# Changing a minibinder against a Methanoculleus HEPN domain protein

The target is a HEPN domain protein from Methanoculleus.

Target sequence: MDANMREAGRWLRQGERDLVSARNSCRSGDFEWACFQAQQSAEKTLKALLYARGYRRILTHSVYELIREIGEYEPSFLALKSEAKALDAAYITTRYPDSIVGNLTPSEYYDREDAEECIEHADSICSAAREALAG

Starting binder sequence: HRRRRRRRALLRELQEIIIDAYLVLIEAEEAKAGDGDAEEAEEAEAAIAEEADELRRRFERVVRALRALDPELAEEAREIFERVLEEILRLLAR

The predicted pose of the binder on its target:
Amino acid sequence: MDANMREAGRWLRQGERDLVSARNSCRSGDFEWACFQAQQSAEKTLKALLYARGYRRILTHSVYELIREIGEYEPSFLALKSEAKALDAAYITTRYPDSIVGNLTPSEYYDREDAEECIEHADSICSAAREALAG
Amino acid sequence: HRRRRRRRALLRELQEIIIDAYLVLIEAEEAKAGDGDAEEAEEAEAAIAEEADELRRRFERVVRALRALDPELAEEAREIFERVLEEILRLLAR
């Protein structure tokens, strides 16, 4: 296994672990944490794809930007743009609480349905990334 | 009922614009932190400036509509958006 694939494996394993954490957080009622962890899962699994192709430093936190980059050579990933945008929204609102209009905290802004949607989005992205790495 | 639904839709749209502005801010920070060549950096910054202009135009259209329904929320949304936009422009000016 070459160095690129070894690094990709590390990122994929952690991305999959983050998704497990998101599910645990949702079960516990920590919905804003579940959404954040879902975004982290998607970010890491998409970075795994780019590392497999020899990318060295990937600084963005945007799932949408990662999807666009991957779509340059794997167009099927562009079908995940809306999922990616939803996860980026969760990253912003949990990272920057003062981005939320109406004087709400992230914990007040997100509910169980939101967390379940974020987890579903991340699961779709992780599944696509795992399949692409296997191929 | 119609008025309440419209208020909620406009608020949701403004929230989306503010989120997009934060994403543009992150892009600007990444462009300034990169060590790419000057031509590549200039191209990225021009694209970021164009995105910021589009967000401002969209924001102004939507916030004007919300102000007719809920002036306090419209003012809050404007304060948040202006703060983020100012930071984007500050980074681009460096």

Every structure and outcome here is a computer prediction, and none has been measured in the laboratory.

## Helices 1 and 3 around the target's Val101

The first mutant, Q15I+Y22F+L23R+A77S, leaves predicted binding unchanged. In the binder's helix 1, Ile15 replaces glutamine's hydrogen bonds to the backbone of target Ser99 and Val101 with nonpolar contact to Ile100, Val101 and Tyr109. Phe22 still rests against target Ile92, Tyr96 and Ser99, but lacks the hydroxyl that bonded to Asp98. Arg23 gives up leucine's contact with target Asp88 and Ile92 and lies near the similarly charged Lys85, while Ser77 in helix 3 only grazes Val101. Gains and losses may cancel. The starting design remains the parent, the best design so far, on which each mutant is built.

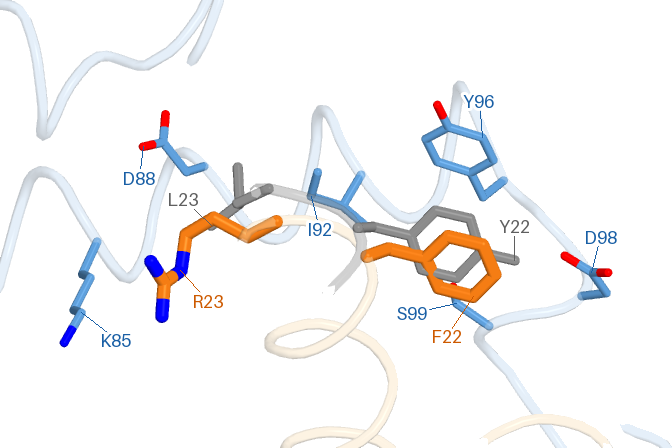
Y22F and L23R near target Lys85, Asp88, Ile92, Tyr96, Asp98 and Ser99, with old side chains gray, new ones orange and target residues blue. Dashes in these pictures mark polar contacts in a single prediction; some don't hold up in repeat predictions, and the text doesn't count them.

Q15M+D20M+E76Q+A77K is disfavored by the calculation, and the binder shifts on the target. Met15 cannot reproduce glutamine's hydrogen bonds, and binder Gln76 and Lys77 both lose touch with target Val101. Met20 finds target Glu65, where aspartate had no partner. A looser hold around Val101 is a plausible cause, though no single change can be blamed.

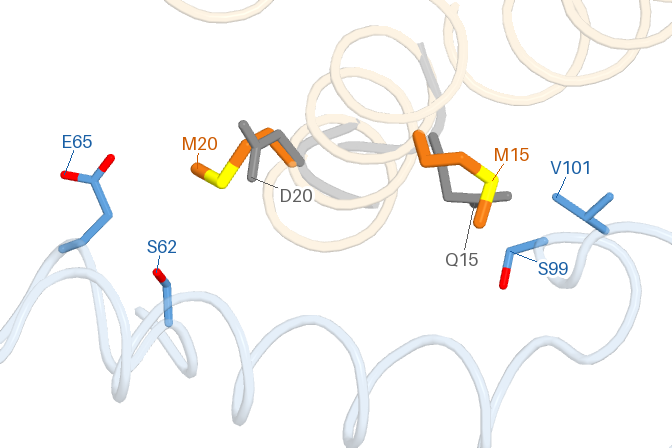
Q15M and D20M with target Ser62, Glu65, Ser99 and Val101, the old binder overlaid on the new pose.

With E76S, the modelled interface holds level. The parent's Glu76, in helix 3, leans on target Val101 and hydrogen-bonds to the backbone of Gly102 and Asn103. The shorter serine hardly reaches this stretch, which suggests that those contacts contribute little.

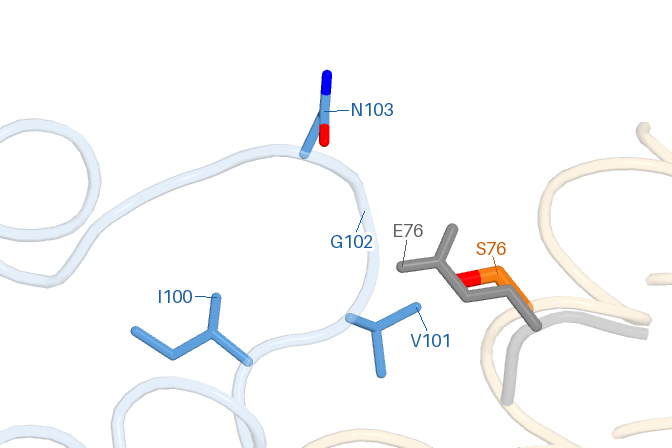
E76S beside target Ile100, Val101, Gly102 and Asn103.

I18Y makes no appreciable difference to predicted affinity. Binder Ile18, in helix 1, touches target Ser99, and the larger tyrosine extends to Ile100 and Val101 as well. Meanwhile binder Leu11 and Glu76 lose contact with Val101, so the ring seems to redistribute the packing without a net gain.

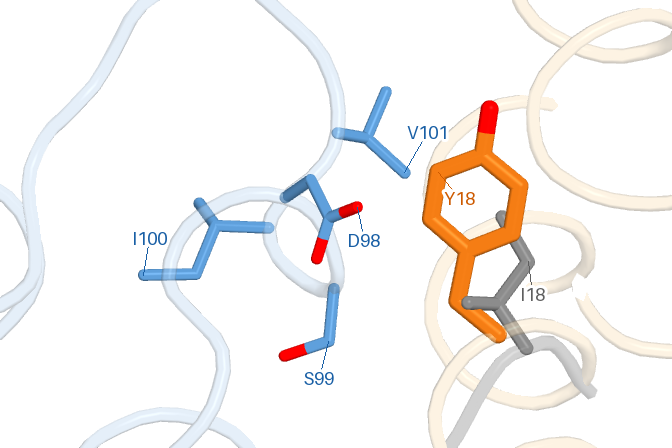
I18Y with target Asp98, Ser99, Ile100 and Val101.

## Position 22 and the edge at the target's Gly102

Y22M reduces predicted binding. The binder's Tyr22 spans target Ile92, Tyr96 and Ser99 and hydrogen-bonds to Asp98. Methionine retains only Ile92 and Tyr96, and the salt bridge from binder Arg83 to Asp98 also disappears. A slender, flexible chain probably covers this surface less well than a flat ring.

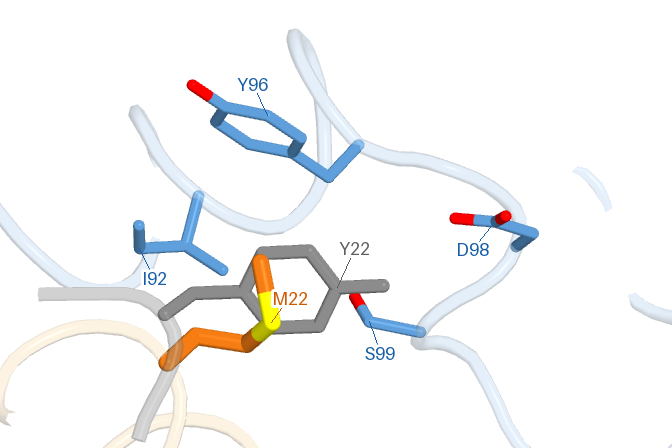
Y22M among target Ile92, Tyr96, Asp98 and Ser99.

Y22W is expected to hurt. Tryptophan touches target Ile92, Tyr96, Asp98 and Ser99, but the hydrogen bond to Asp98 is gone. That loss may not be the whole explanation, since the mutant containing Phe22 also lacked the bond and held level. The larger double ring may simply fit less comfortably.

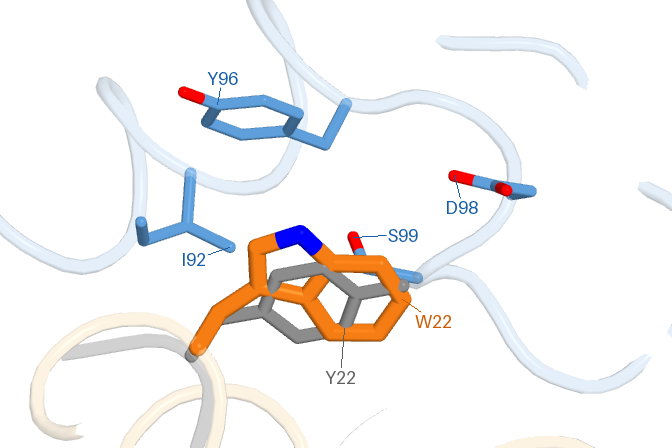
Y22W among target Ile92, Tyr96, Asp98 and Ser99.

For E76R, predicted binding is unchanged. Arginine gives up glutamate's contact with target Val101, but lies against Gly102 and hydrogen-bonds to its backbone and to Asn103. Negative, positive and small neutral side chains all fare alike here, so binder position 76 appears permissive.

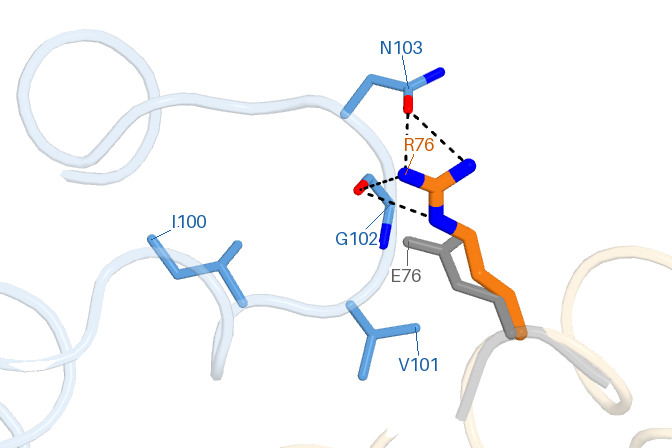
E76R beside target Ile100, Val101, Gly102 and Asn103.

## Along helix 1, from the target's Glu65 to Ser99

The calculation neither favors nor disfavors E27K. Binder Glu27 sits close to target Glu65, and lysine turns that pairing of like charges into a salt bridge. However, binder Glu51 now lies near Glu65, and binder Glu30 loses target Thr60. These shifts may offset the gain, and salt bridges exposed to water are often worth little anyway.

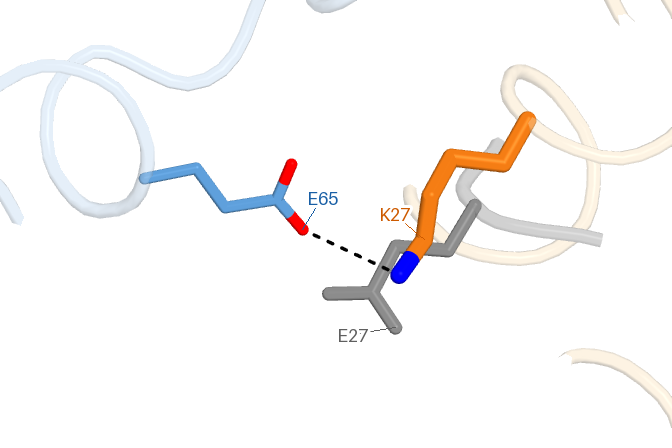
E27K and target Glu65.

Predicted affinity stays about the same with E16D. Neither glutamate nor the shorter aspartate engages the target consistently from this helix 1 position, and the charge is conserved. Elsewhere, binder Asp35 pairs with target Arg57 and binder Glu30 leaves Thr60, with no evident net effect.

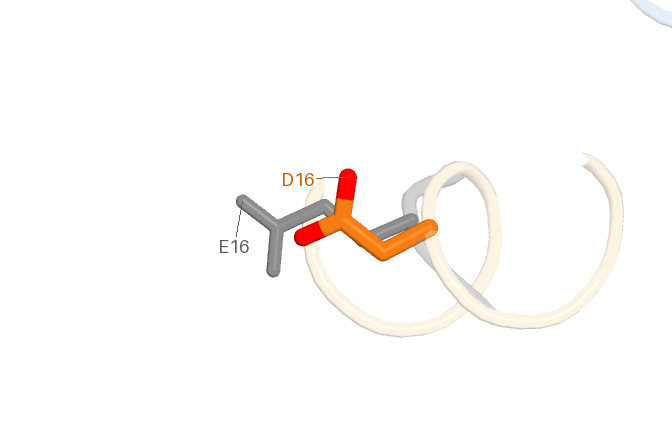
E16D, with no target residue near enough to draw.

The modelled interface deteriorates with I18S. Serine hydrogen-bonds to the backbone of target Ser99 in place of isoleucine's packing, and binder Glu76 loses its contacts with Val101, Gly102 and Asn103. Because tyrosine was tolerated here, the position seems to need bulk, which a small polar group cannot supply. The starting design is still the parent.

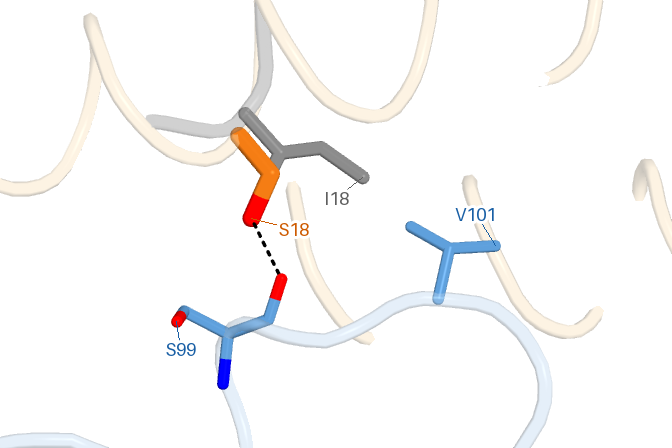
I18S near target Ser99 and Val101.

## The surface around the target's Tyr96 and positions away from it

L25M improves predicted binding. Leu25, in the binder's helix 1, has no lasting contact with the target, whereas the longer, unbranched methionine reaches Tyr96. Methionine's polarizable sulfur and flexible chain suit aromatic rings, and this added packing is the likely source of the gain. The mutant becomes the parent.

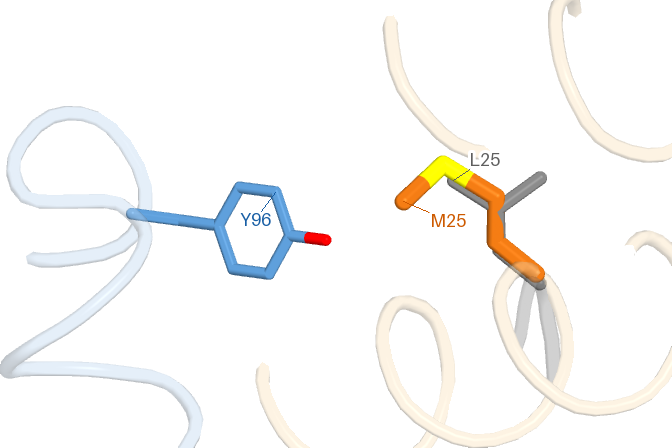
L25M and target Tyr96.

I26N is favored by the calculation. Binder Ile26 only brushes target Tyr91, Ile92 and Tyr96, while asparagine forms a hydrogen bond to Tyr96. A polar amide with a partner appears more useful here than a hydrophobic group that makes little contact. This mutant, carrying Met25 and Asn26, is the new parent.

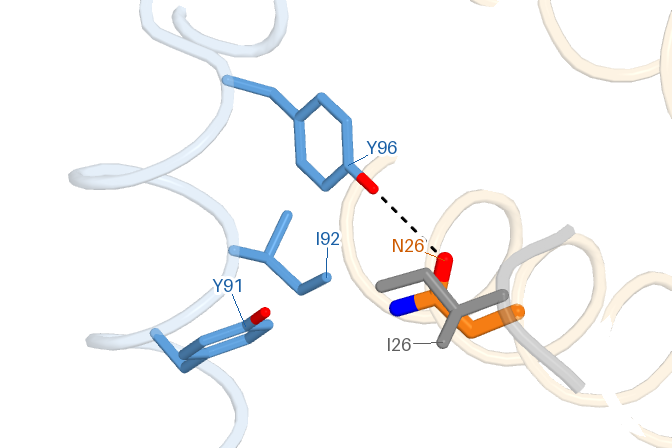
I26N with target Tyr91, Ile92 and Tyr96.

A38P is expected neither to help nor to hurt. The position belongs to the binder's helix 2, and neither alanine nor proline engages the target. Proline often disrupts helices, but no cost shows at the modelled interface. The parent keeps alanine.

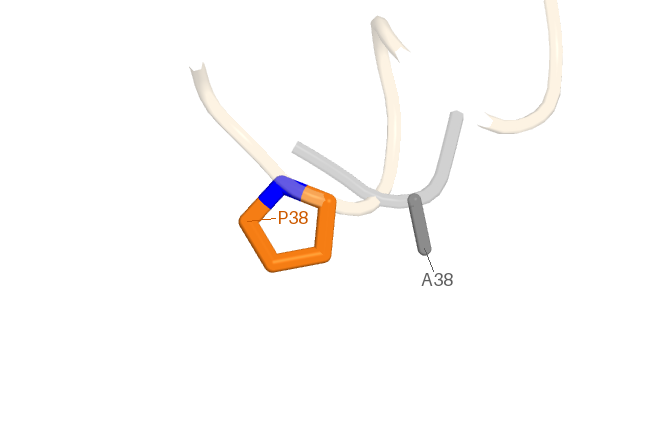
A38P, with no target residue near enough to draw.

With Y22L, predicted affinity decreases. Like methionine, leucine keeps target Ile92 and Tyr96 but loses Ser99. Neighboring binder residues suffer too: Ile18 leaves target Ser99, Ile19 leaves Ile92, and Asn26 loses its bond to Tyr96. New contacts from binder Arg12 to target Tyr109 and Asp114 do not compensate. The tyrosine ring may help seat this whole stretch of helix.

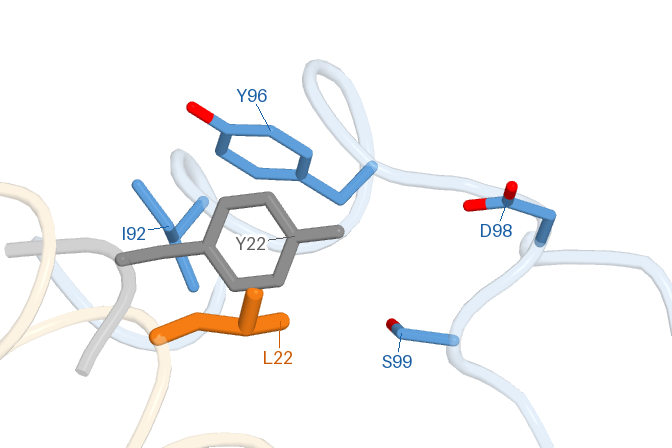
Y22L among target Ile92, Tyr96, Asp98 and Ser99.

L14A leaves the modelled interface much as it was. Binder Leu14, in helix 1, has no regular partner on the target, and alanine has none either, so trimming the side chain removes no contact. The change is not carried forward.

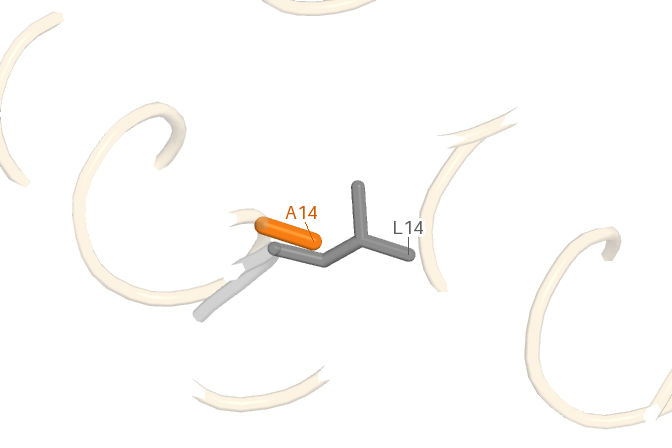
L14A, with no target residue near enough to draw.

## The helix faces toward the target's Thr60, Ile92 and Val101

Predicted affinity increases with H1S+E27K+L69Y+L92V. Only binder position 27 among these meets the target: Lys27 replaces the like-charge pairing with a salt bridge to Glu65 and lies along Leu59 and Thr60. Binder Asp20 also pairs with target Lys85, and binder Leu23 adds Ser62 and Tyr91, although binder Ile19 loses target Thr93.

E27K alone was neutral in an earlier parent, so it cannot simply take the credit. Ser1 at the binder's terminus, Tyr69 in helix 2 and Val92 in helix 3 could act indirectly. All four changes pass into the new parent.

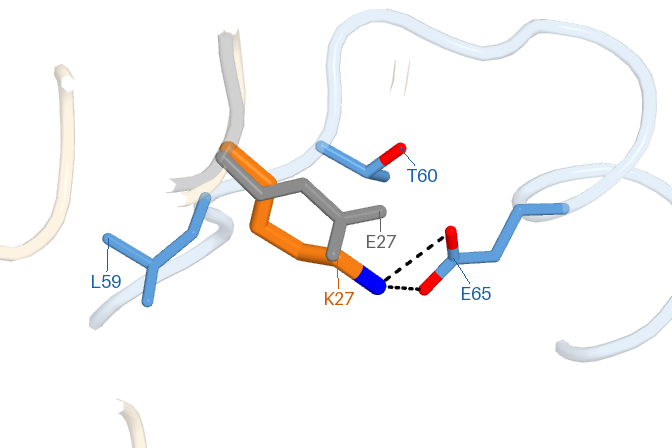
E27K with target Leu59, Thr60 and Glu65, the old binder overlaid on the new pose.

I19W is expected to hurt. Binder Ile19 nestles against Ala89 and Ile92 on a target helix. Tryptophan keeps both, adds Thr93 and hydrogen-bonds to Ser99, while binder Asn26 loses a hydrogen bond it makes to target Arg95 in the parent. The contacts do not clearly explain the decline, but the large ring may crowd a site suited to isoleucine.

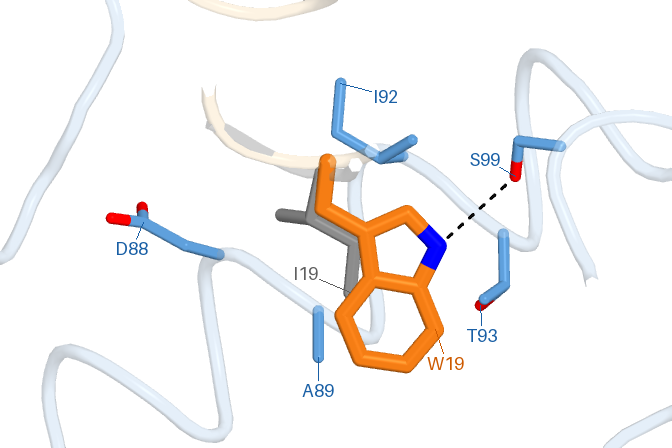
I19W with target Asp88, Ala89, Ile92, Thr93 and Ser99.

I80F sharply reduces predicted binding. Ile80, in the binder's helix 3, makes hydrophobic contact with target Val101, whereas phenylalanine lies against the charged Asp98. Binder Leu11 also loses Val101 and binder Leu23 loses target Tyr91, although binder Leu14 and Gln15 now touch Val101. The rigid ring probably cannot fit where isoleucine does and disturbs the surrounding packing.

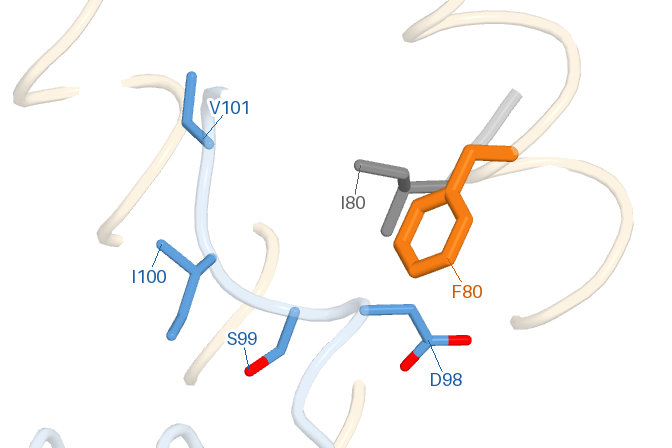
I80F with target Asp98, Ser99, Ile100 and Val101.

## What the target wants from a binder

The best design overall is H1S+L25M+I26N+E27K+L69Y+L92V. Its predicted binding is greatly improved over the start, and its interface is modelled with confidence.

Final binder sequence: SRRRRRRRALLRELQEIIIDAYLVMNKAEEAKAGDGDAEEAEEAEAAIAEEADELRRRFERVVRALRAYDPELAEEAREIFERVLEEILRLVAR

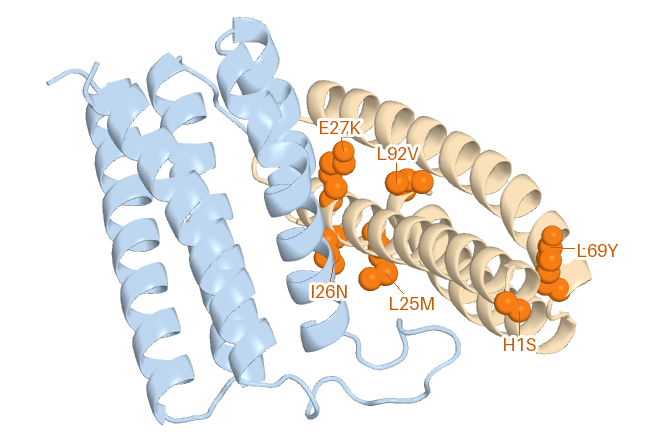
The whole final complex, with the target pale blue, the binder pale orange and side chains that differ from the start as orange spheres.

The predictions favor a nonpolar surround for target Val101, supplied by binder Leu11, Ala77 and Ile80. Binder Gln15 hydrogen-bonds to the neighboring target backbone, though it was never changed alone. Position 18 appears to need a sizable side chain, isoleucine or tyrosine, against target Ser99.

Along helix 1, the calculation favors Tyr22 across target Ile92, Tyr96 and Ser99, with compact hydrophobic residues, Ile19 and Leu23, flanking it against Ile92. The clearest individual gains come around target Tyr96, where binder Met25 provides packing and Asn26 a hydrogen bond. The best design also complements the target's charges, with Lys27 facing Glu65 and Asp20 facing Lys85, although neither bridge is shown to help by itself.

Binder positions 14, 16, 38 and 76 tolerate the single changes tried. The predictions argue against serine at 18, tryptophan at 19, methionine, leucine or tryptophan at 22 and, most strongly, phenylalanine at 80.